# Substitutions in a minibinder against HisH

The target was the bacterial imidazole glycerol phosphate synthase subunit HisH: MVGVIDYGAGNIRSMVNSIVRVGMSSGVKVMVSSDVDVLSYCNKIILPGVGAFGDVMRSLKEKRLDVFIKEWIKKGNKFMGVCVGLQVLFKVGYENGTYEGLGVFDGEVVKFSKAEPIPHIGWNQIKVVNESIFLSKADEGKYFYFVHSYYAKPKNQEIINTITEYNGEEFVSSVYWENVFAVQFHPEKSHINGENVIRKFLVDF

The starting design was a 68-residue minibinder: MEYTPKEKKKILLKEVKKYIKKFEKSKVALNVVDVKENSVTIELIFESGKILRAKITLENGKLTIKEY

A model of the two together, with the target as the first chain:
């Protein structure tokens, strides 16, 4: 049973529905919930995220999902973050103020400083820095859909799976470390390449 | 049967698992809509997009399931 966290912030329902659809087609049972006791019965968790870093963090805290996710990851349980769900894994974010994140990884979430226009919207390629079971050298140059104005700057370079370049500015497009995988792009809007990433987490991980 | 809120929730969630097993041959997803002290409301989302809603209630040690 794979849990998808629907904490109600922003318009995450499209992302949730796409993940549910991939689960159905893959023969994997998916549960949608915001209740920590319900989610504790799952063996894998997906944190979707859209909207502002601070708003997502507020919504997680209101349902005590922040404590749940940190303990989940600390215990070595399998976790995937999507878009803002990658960003909140870091210690601090600067969107619309200064907000503490989950602090799973050292680093900060910052606005594009050189690239224009902002936000980064559209299809863009990945370059593999450290291979993962989700994205390997065979995936180098594949296109995924991006829509974001902020990105994570990890302090530890070993967690970087892929990077992407946008108009002269390089940023981390995915991270992988032990039991944690997360992507900045929207796999739910990335056709077969995005579905394959979700499927690898649901089925192969 | 259930005396603490935590024990009641555990009983309710166990019954949810038992209930969804009836659909194990179907391609369904589970949405846990609401969790209250004495009840859980769920939705089964079918591949067709069809939704079956159920409320599982624990009252005076008795479990009941209402589909709608």
């Amino acid at each position: 049973m794979v849990g998808v966290i629907d904490y109600g912030a922003g318009n995450i329902r499209s992302m949730v529905n796409s993940i549910v659809r991939v689960g159905m087609s893959s023969g994997v049972k998916v549960m949608v919930s915001s209740d920590v006791d319900v989610l504790s019965y799952c063996n894998k968790i997906i944190l979707p995220g859209v909207g502002a870093f601070g708003d997502v963090m507020r919504s997680l805290k209101e349902k005590r999902l922040d404590v749940f996710i940190k303990e989940w990851i600390k215990k070595g349980n399998k976790f995937m973050g999507v878009c803002v769900g990658l960003q909140v894994l870091f210690k601090v974010g600067y969107e619309n103020g200064t907000y503490e994140g989950l602090g799973v990884f050292d680093g900060e979430v910052v606005k594009f400083s050189k690239a224009e226009p902002i936000p980064h919207i559209g299809w863009n390629q990945i370059k593999v820095v450290n291979e993962s079971i989700f994205l390997s050298k065979a995936d180098e140059g594949k296109y995924f859909y991006f829509v974001h104005s902020y990105y994570a700057k990890p302090k530890n370079q070993e967690i970087i799976n892929t990077i992407t370049e946008y108009n002269g500015e390089e940023f981390v497009s995915s991270v992988y470390w032990e039991n944690v995988f997360a992507v900045q792009f929207h796999p739910e809007k990335s056709h077969i390449n995005g579905e394959n990433v979700i499927r690898k987490f649901l089925v192969d991980f | 049967m259930e005396y603490t809120p935590k024990e009641k929730k555990k009983i309710l969630l166990k019954e949810v698992k038992k209930y969804i097993k009836k659909f194990e041959k179907s391609k369904v997803a589970l949405n846990v809509v609401d969790v209250k002290e004495n009840s859980v409301t769920i939705e089964l989302i079918f591949e067709s997009g069809k939704i079956l809603r159920a409320k599982i209630t624990l009252e005076n040690g008795k479990l009941t399931i209402k589909e709608y």

The site combined a target strand, Val30 to Ser33, with neighboring loops and helices. Binder Leu30 and Val32 paired with that strand through backbone hydrogen bonds, while binder Ser26 formed a backbone hydrogen bond to target Lys29. From the binder's helix, Lys9 made salt bridges with target Asp35 and Asp37, Leu13 rested against target Asp37, Val38 and Tyr41, and Lys17 lay on the same tyrosine.

All structures and effects described here were predicted by models, and none was tested experimentally. Each mutant was compared with its parent, the best design up to that point.

## p.Phe23Met/p.Glu24Tyr

The p.Phe23Met/p.Glu24Tyr mutant was expected to reduce affinity greatly. Both original residues, where the binder's helix gave way to a loop, had only grazed target Lys29, yet the mutant could not be placed reliably on the target. Such light contacts did not explain the loss, and neither substitution could be blamed individually. The starting design remained the parent.

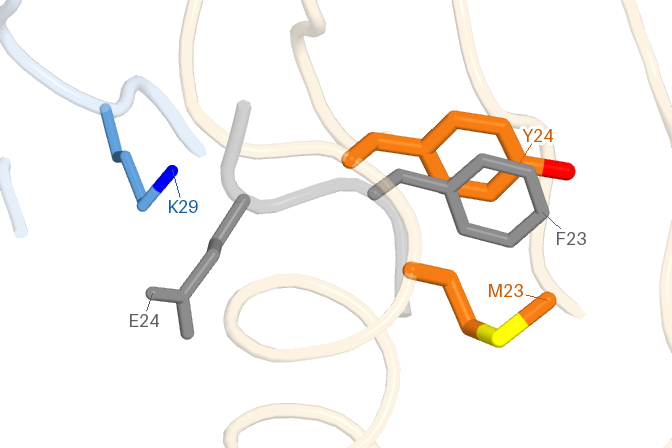
Binder p.Phe23Met/p.Glu24Tyr near target Lys29, with old side chains in gray, new ones in orange and the target in blue. Each close-up shows one of several predicted models, with close polar atoms joined by dashes; some don't hold up in repeat predictions, and the text doesn't count them.

## p.Ala29Arg

A large reduction in affinity was also expected from p.Ala29Arg, which was discarded. The alanine, on the binder's pairing strand, had lightly touched target Val20, Met24 and Val30; with arginine, no dependable binding arrangement emerged. A long, charged side chain was probably hard to accommodate against this nonpolar patch.

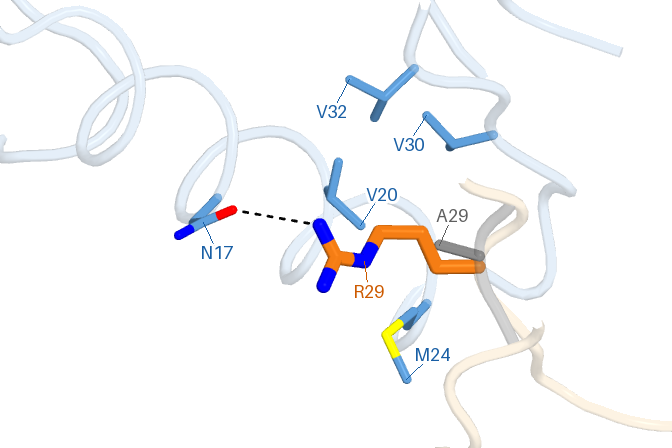
Binder p.Ala29Arg with target Asn17, Val20, Met24, Val30 and Val32.

## p.Leu30His

The p.Leu30His substitution was expected to reduce affinity and was not kept. Leucine had covered target Met31 while its backbone bonded to target Val30 and Val32. Histidine instead lay against target Val20 and Val30, and the binder shifted. Binder Asn31 took over the bond to target Val30 and the packing against Met31, and binder Ala29 settled onto target Met24.

Meanwhile, binder Leu13 left target Val38, and binder Val32 lost both its contact with target Met31 and its backbone pairing. The more polar ring apparently suited the original strand alignment less well than leucine did.

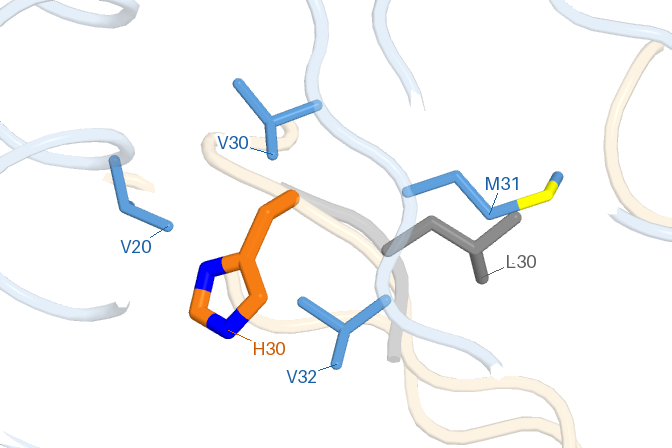
Binder p.Leu30His with target Val20, Val30, Met31 and Val32.

## p.Ser26Ile

With p.Ser26Ile, affinity was expected to stay about the same, so the parent was retained. Either residue at this loop position made a backbone hydrogen bond to target Lys29, suggesting that the serine hydroxyl was dispensable.

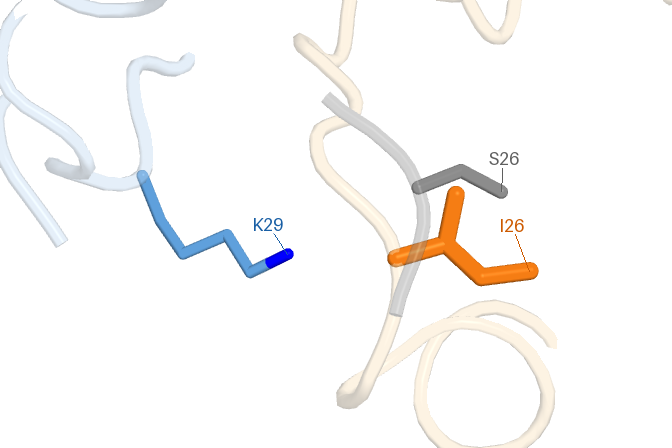
Binder p.Ser26Ile beside target Lys29.

## p.Lys10Leu/p.Lys17Gln

The helix mutant p.Lys10Leu/p.Lys17Gln was expected to leave affinity essentially unchanged and was set aside. Binder position 10 only brushed target Tyr41 before and after, while glutamine at position 17 touched that ring less than lysine had. Either the lysine's packing contributed little or the substitutions offset each other.

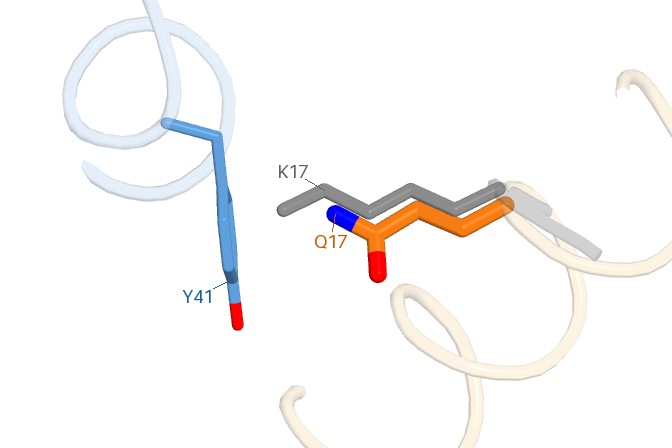
Binder p.Lys17Gln beside target Tyr41.

## p.Val28Arg/p.Val32Ile

Together, p.Val28Arg/p.Val32Ile were expected to reduce affinity sharply, and both were dropped. Binder Val28 had skimmed target Met24 and Lys29, whereas binder Val32 had packed against target Met31 and Val38 and paired with target Val32. The mutant had no reliable placement. New charge or extra bulk on the pairing strand might have been responsible, but the effects were not separated.

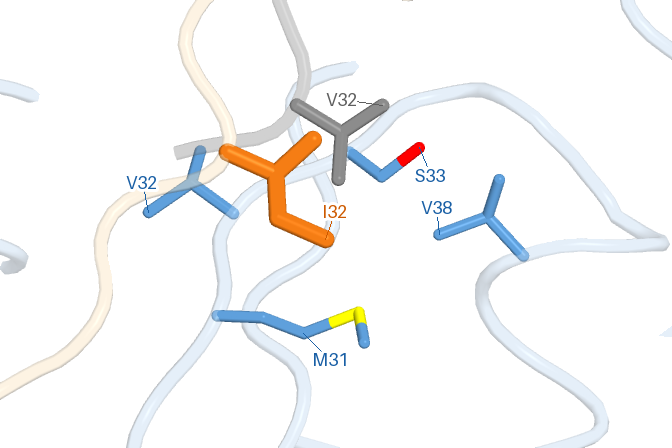
Binder p.Val32Ile with target Met31, Val32, Ser33 and Val38.

## p.Lys17Leu

The p.Lys17Leu substitution was expected to enhance affinity, and this mutant became the parent. Both side chains reached from the binder's helix to lie against target Tyr41. Leucine probably offered the aromatic ring a better nonpolar surface, without a flexible chain to immobilize or a charge to keep hydrated.

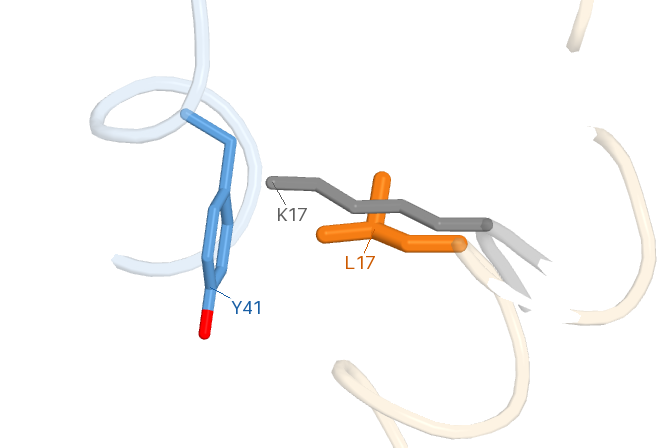
Binder p.Lys17Leu beside target Tyr41.

## p.Leu17Pro/p.Ser26Thr

Reduced affinity was expected for p.Leu17Pro/p.Ser26Thr, so the Leu17 parent stood. Proline gave up the contact with target Tyr41, threonine preserved the backbone bond to target Lys29, and binder Val28 gained packing against that lysine. Proline was the likelier cause, since it lacks the amide hydrogen used in helical bonding, although it was not tried alone.

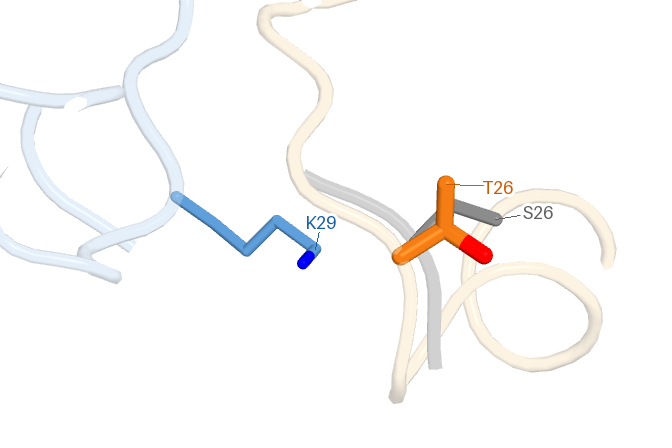
Binder p.Ser26Thr beside target Lys29.

## p.Glu24Leu/p.Glu47Leu

The loop substitutions p.Glu24Leu/p.Glu47Leu were expected to reduce affinity and were not carried forward. In this parent, binder Glu24 made a backbone hydrogen bond to target Lys29, which leucine maintained. Binder Leu47 packed against target Met24, which glutamate had scarcely reached. These contacts did not account for the decline; removing the negative charges may have cost more than the added packing returned.

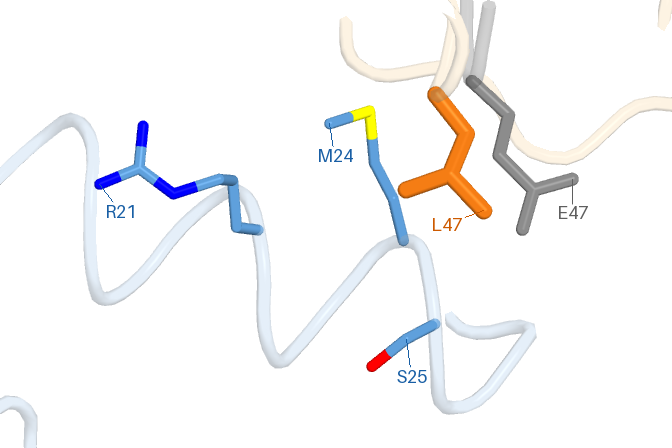
Binder p.Glu47Leu with target Arg21, Met24 and Ser25.

## p.Lys14Val

No appreciable change in affinity was expected from p.Lys14Val, and the parent was kept. Lysine and valine at this helix position both made only glancing contact with target Tyr41, so the nonpolar replacement apparently had little to gain.

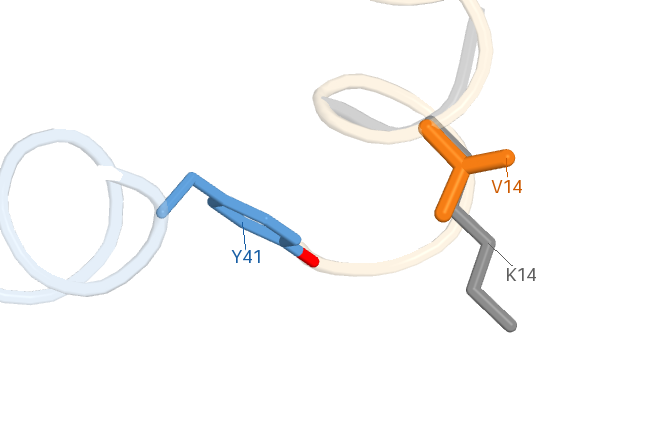
Binder p.Lys14Val near target Tyr41.

## p.Ile20Thr/p.Lys27Leu

The p.Ile20Thr/p.Lys27Leu mutant was expected to reduce affinity and was discarded. In the binder's helix, threonine lost isoleucine's faint contact with target Met1. In the loop, position 27 exchanged a light touch on target Met24 for one on Lys29. Binder Val28 gained backbone pairing with target Val30, but binder Ser26 lost its bond to target Lys29, and binder Val32 came away from target Met31. This rearrangement could not be assigned to either substitution.

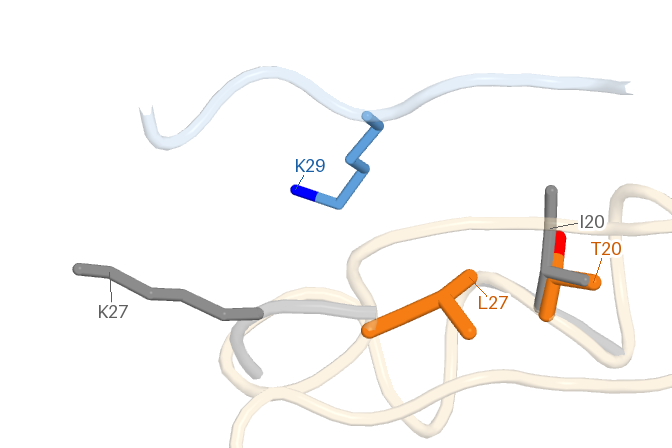
Binder p.Ile20Thr/p.Lys27Leu near target Lys29, with the old binder superimposed on the new pose.

## p.Leu13Ile

Enhanced affinity was expected from p.Leu13Ile, which joined Leu17 in the new parent. Isoleucine kept leucine's contacts with target Asp37, Val38 and Tyr41, and elsewhere binder Val28 gained packing against target Lys29. Because these side chains are isomers, the benefit plausibly came from shape: branching closer to the backbone may have seated the helix more snugly.

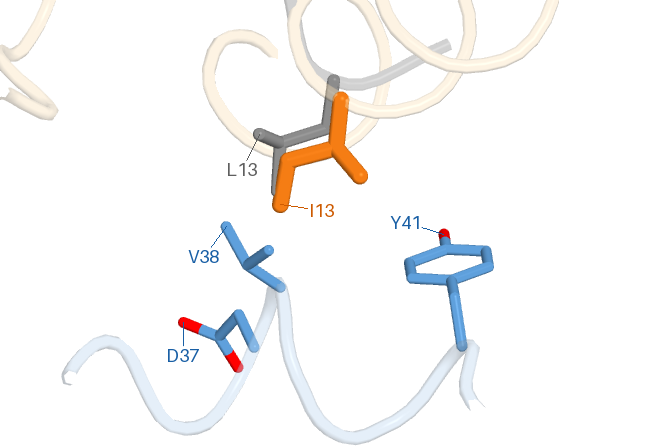
Binder p.Leu13Ile with target Asp37, Val38 and Tyr41.

## p.Lys10Glu

The charge reversal p.Lys10Glu was expected to have little effect on affinity and was not adopted. Glutamate, like lysine, sat at the fringe of target Tyr41. Together with the earlier mutant carrying leucine here, this suggested a tolerant helix position.

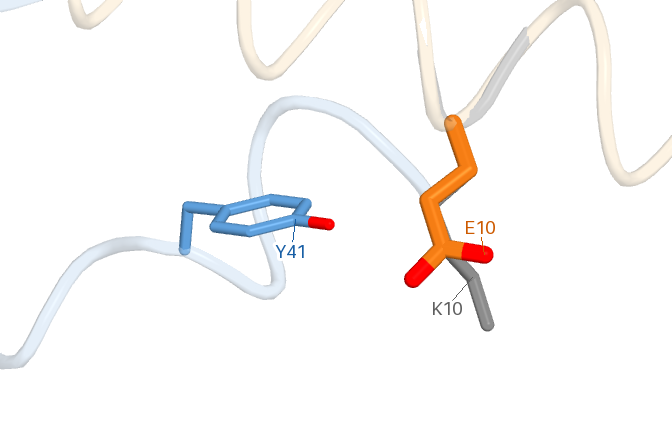
Binder p.Lys10Glu near target Tyr41.

## p.Ser26Ala

Affinity was expected to hold steady with p.Ser26Ala, leaving the parent in place. The backbone hydrogen bond to target Lys29 persisted, as it had with isoleucine and threonine. A main-chain interaction can survive many side chains, provided the loop keeps its course.

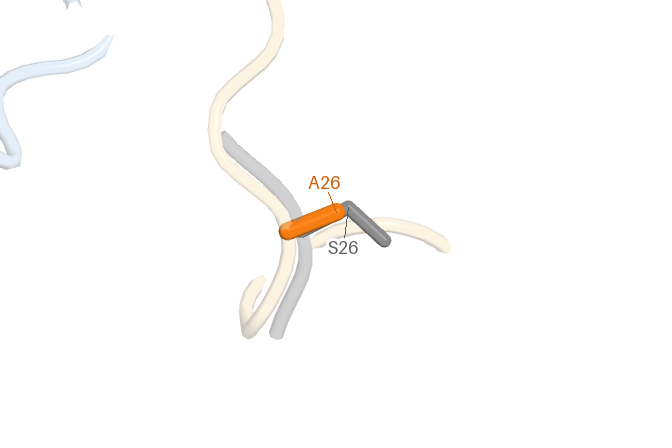
Binder p.Ser26Ala, with no target residue near enough to be drawn.

## p.Leu17Arg

The p.Leu17Arg substitution was expected to reduce affinity, so leucine stayed. Arginine still lay against target Tyr41. Although cations can interact favorably with aromatic rings, both arginine and lysine fared worse than leucine here, implying a preference for a nonpolar side chain compatible with the helix.

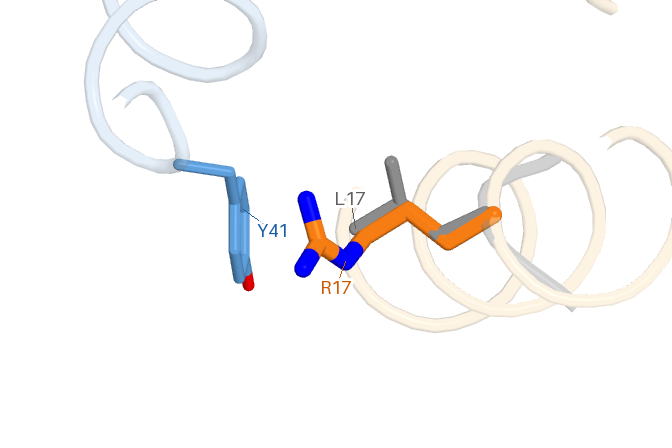
Binder p.Leu17Arg beside target Tyr41.

## p.Ile20Trp/p.Val40Ile

The p.Ile20Trp/p.Val40Ile mutant was expected to enhance affinity, and both substitutions were kept. Where binder Ile20 had just reached target Met1, tryptophan spread across target Met1, Lys29, Val30 and Met31. Binder Leu17 also gained contact with target Met1. Position 40, on the binder's second strand, had no persistent target contact with either residue.

In exchange, target Lys29 lost the backbone bonds from binder Glu24 and Ser26 and the packing from binder Val28. The broad indole ring plausibly outweighed these losses, but an effect of Ile40 within the binder could not be excluded.

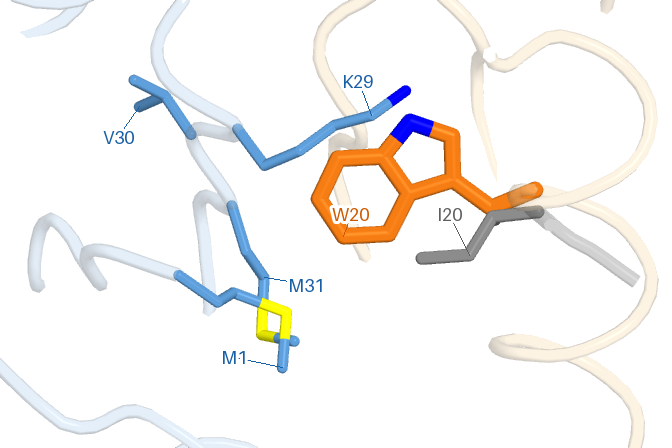
Binder p.Ile20Trp with target Met1, Lys29, Val30 and Met31.

## The final design: p.Leu13Ile/p.Lys17Leu/p.Ile20Trp/p.Val40Ile

That last mutant was the best design overall: MEYTPKEKKKILIKEVLKYWKKFEKSKVALNVVDVKENSITIELIFESGKILRAKITLENGKLTIKEY

Its interface was modelled with confidence, and its substitutions together were expected to enhance affinity greatly over the starting design.

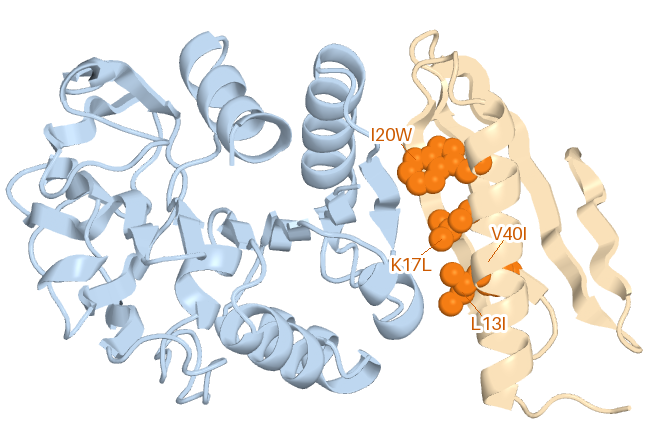
The final complex, with the target in pale blue, the binder in pale orange and side chains that differ from the start as orange spheres.

## What the predictions favored

The predictions favored a binder that paired with the target strand and surrounded that pairing with nonpolar side chains. Binder Leu30 and Val32 supplied the backbone bonds, with Leu30 against target Met31 and Val32 against target Ser33 and Val38. A small Ala29 fitted beside target Met24, while binder Asn31 and Val35 met target Val32 and Asp35, respectively.

Along the binder's helix, the preferred residues were isoleucine at 13, against target Asp37, Val38 and Tyr41, and leucine at 17, against target Met1 and Tyr41. A large aromatic residue at 20, tried only as tryptophan alongside Ile40, extended the packing over the target strand. Binder Lys9 retained its salt bridges to target Asp35 and Asp37 but was never varied. Binder positions 10, 14 and 26 appeared tolerant.

The predictions disfavored arginine at binder position 29, histidine at 30 and positive charge at 17. Paired substitutions also argued, less directly, against proline in the helix and against the combinations tried at 23 and 24, 28 and 32, 24 and 47, and 20 and 27. The largest predicted losses came from altering the pairing strand or the end of the helix leading toward it, whereas every predicted gain preserved that strand and included a change to the helix's nonpolar face.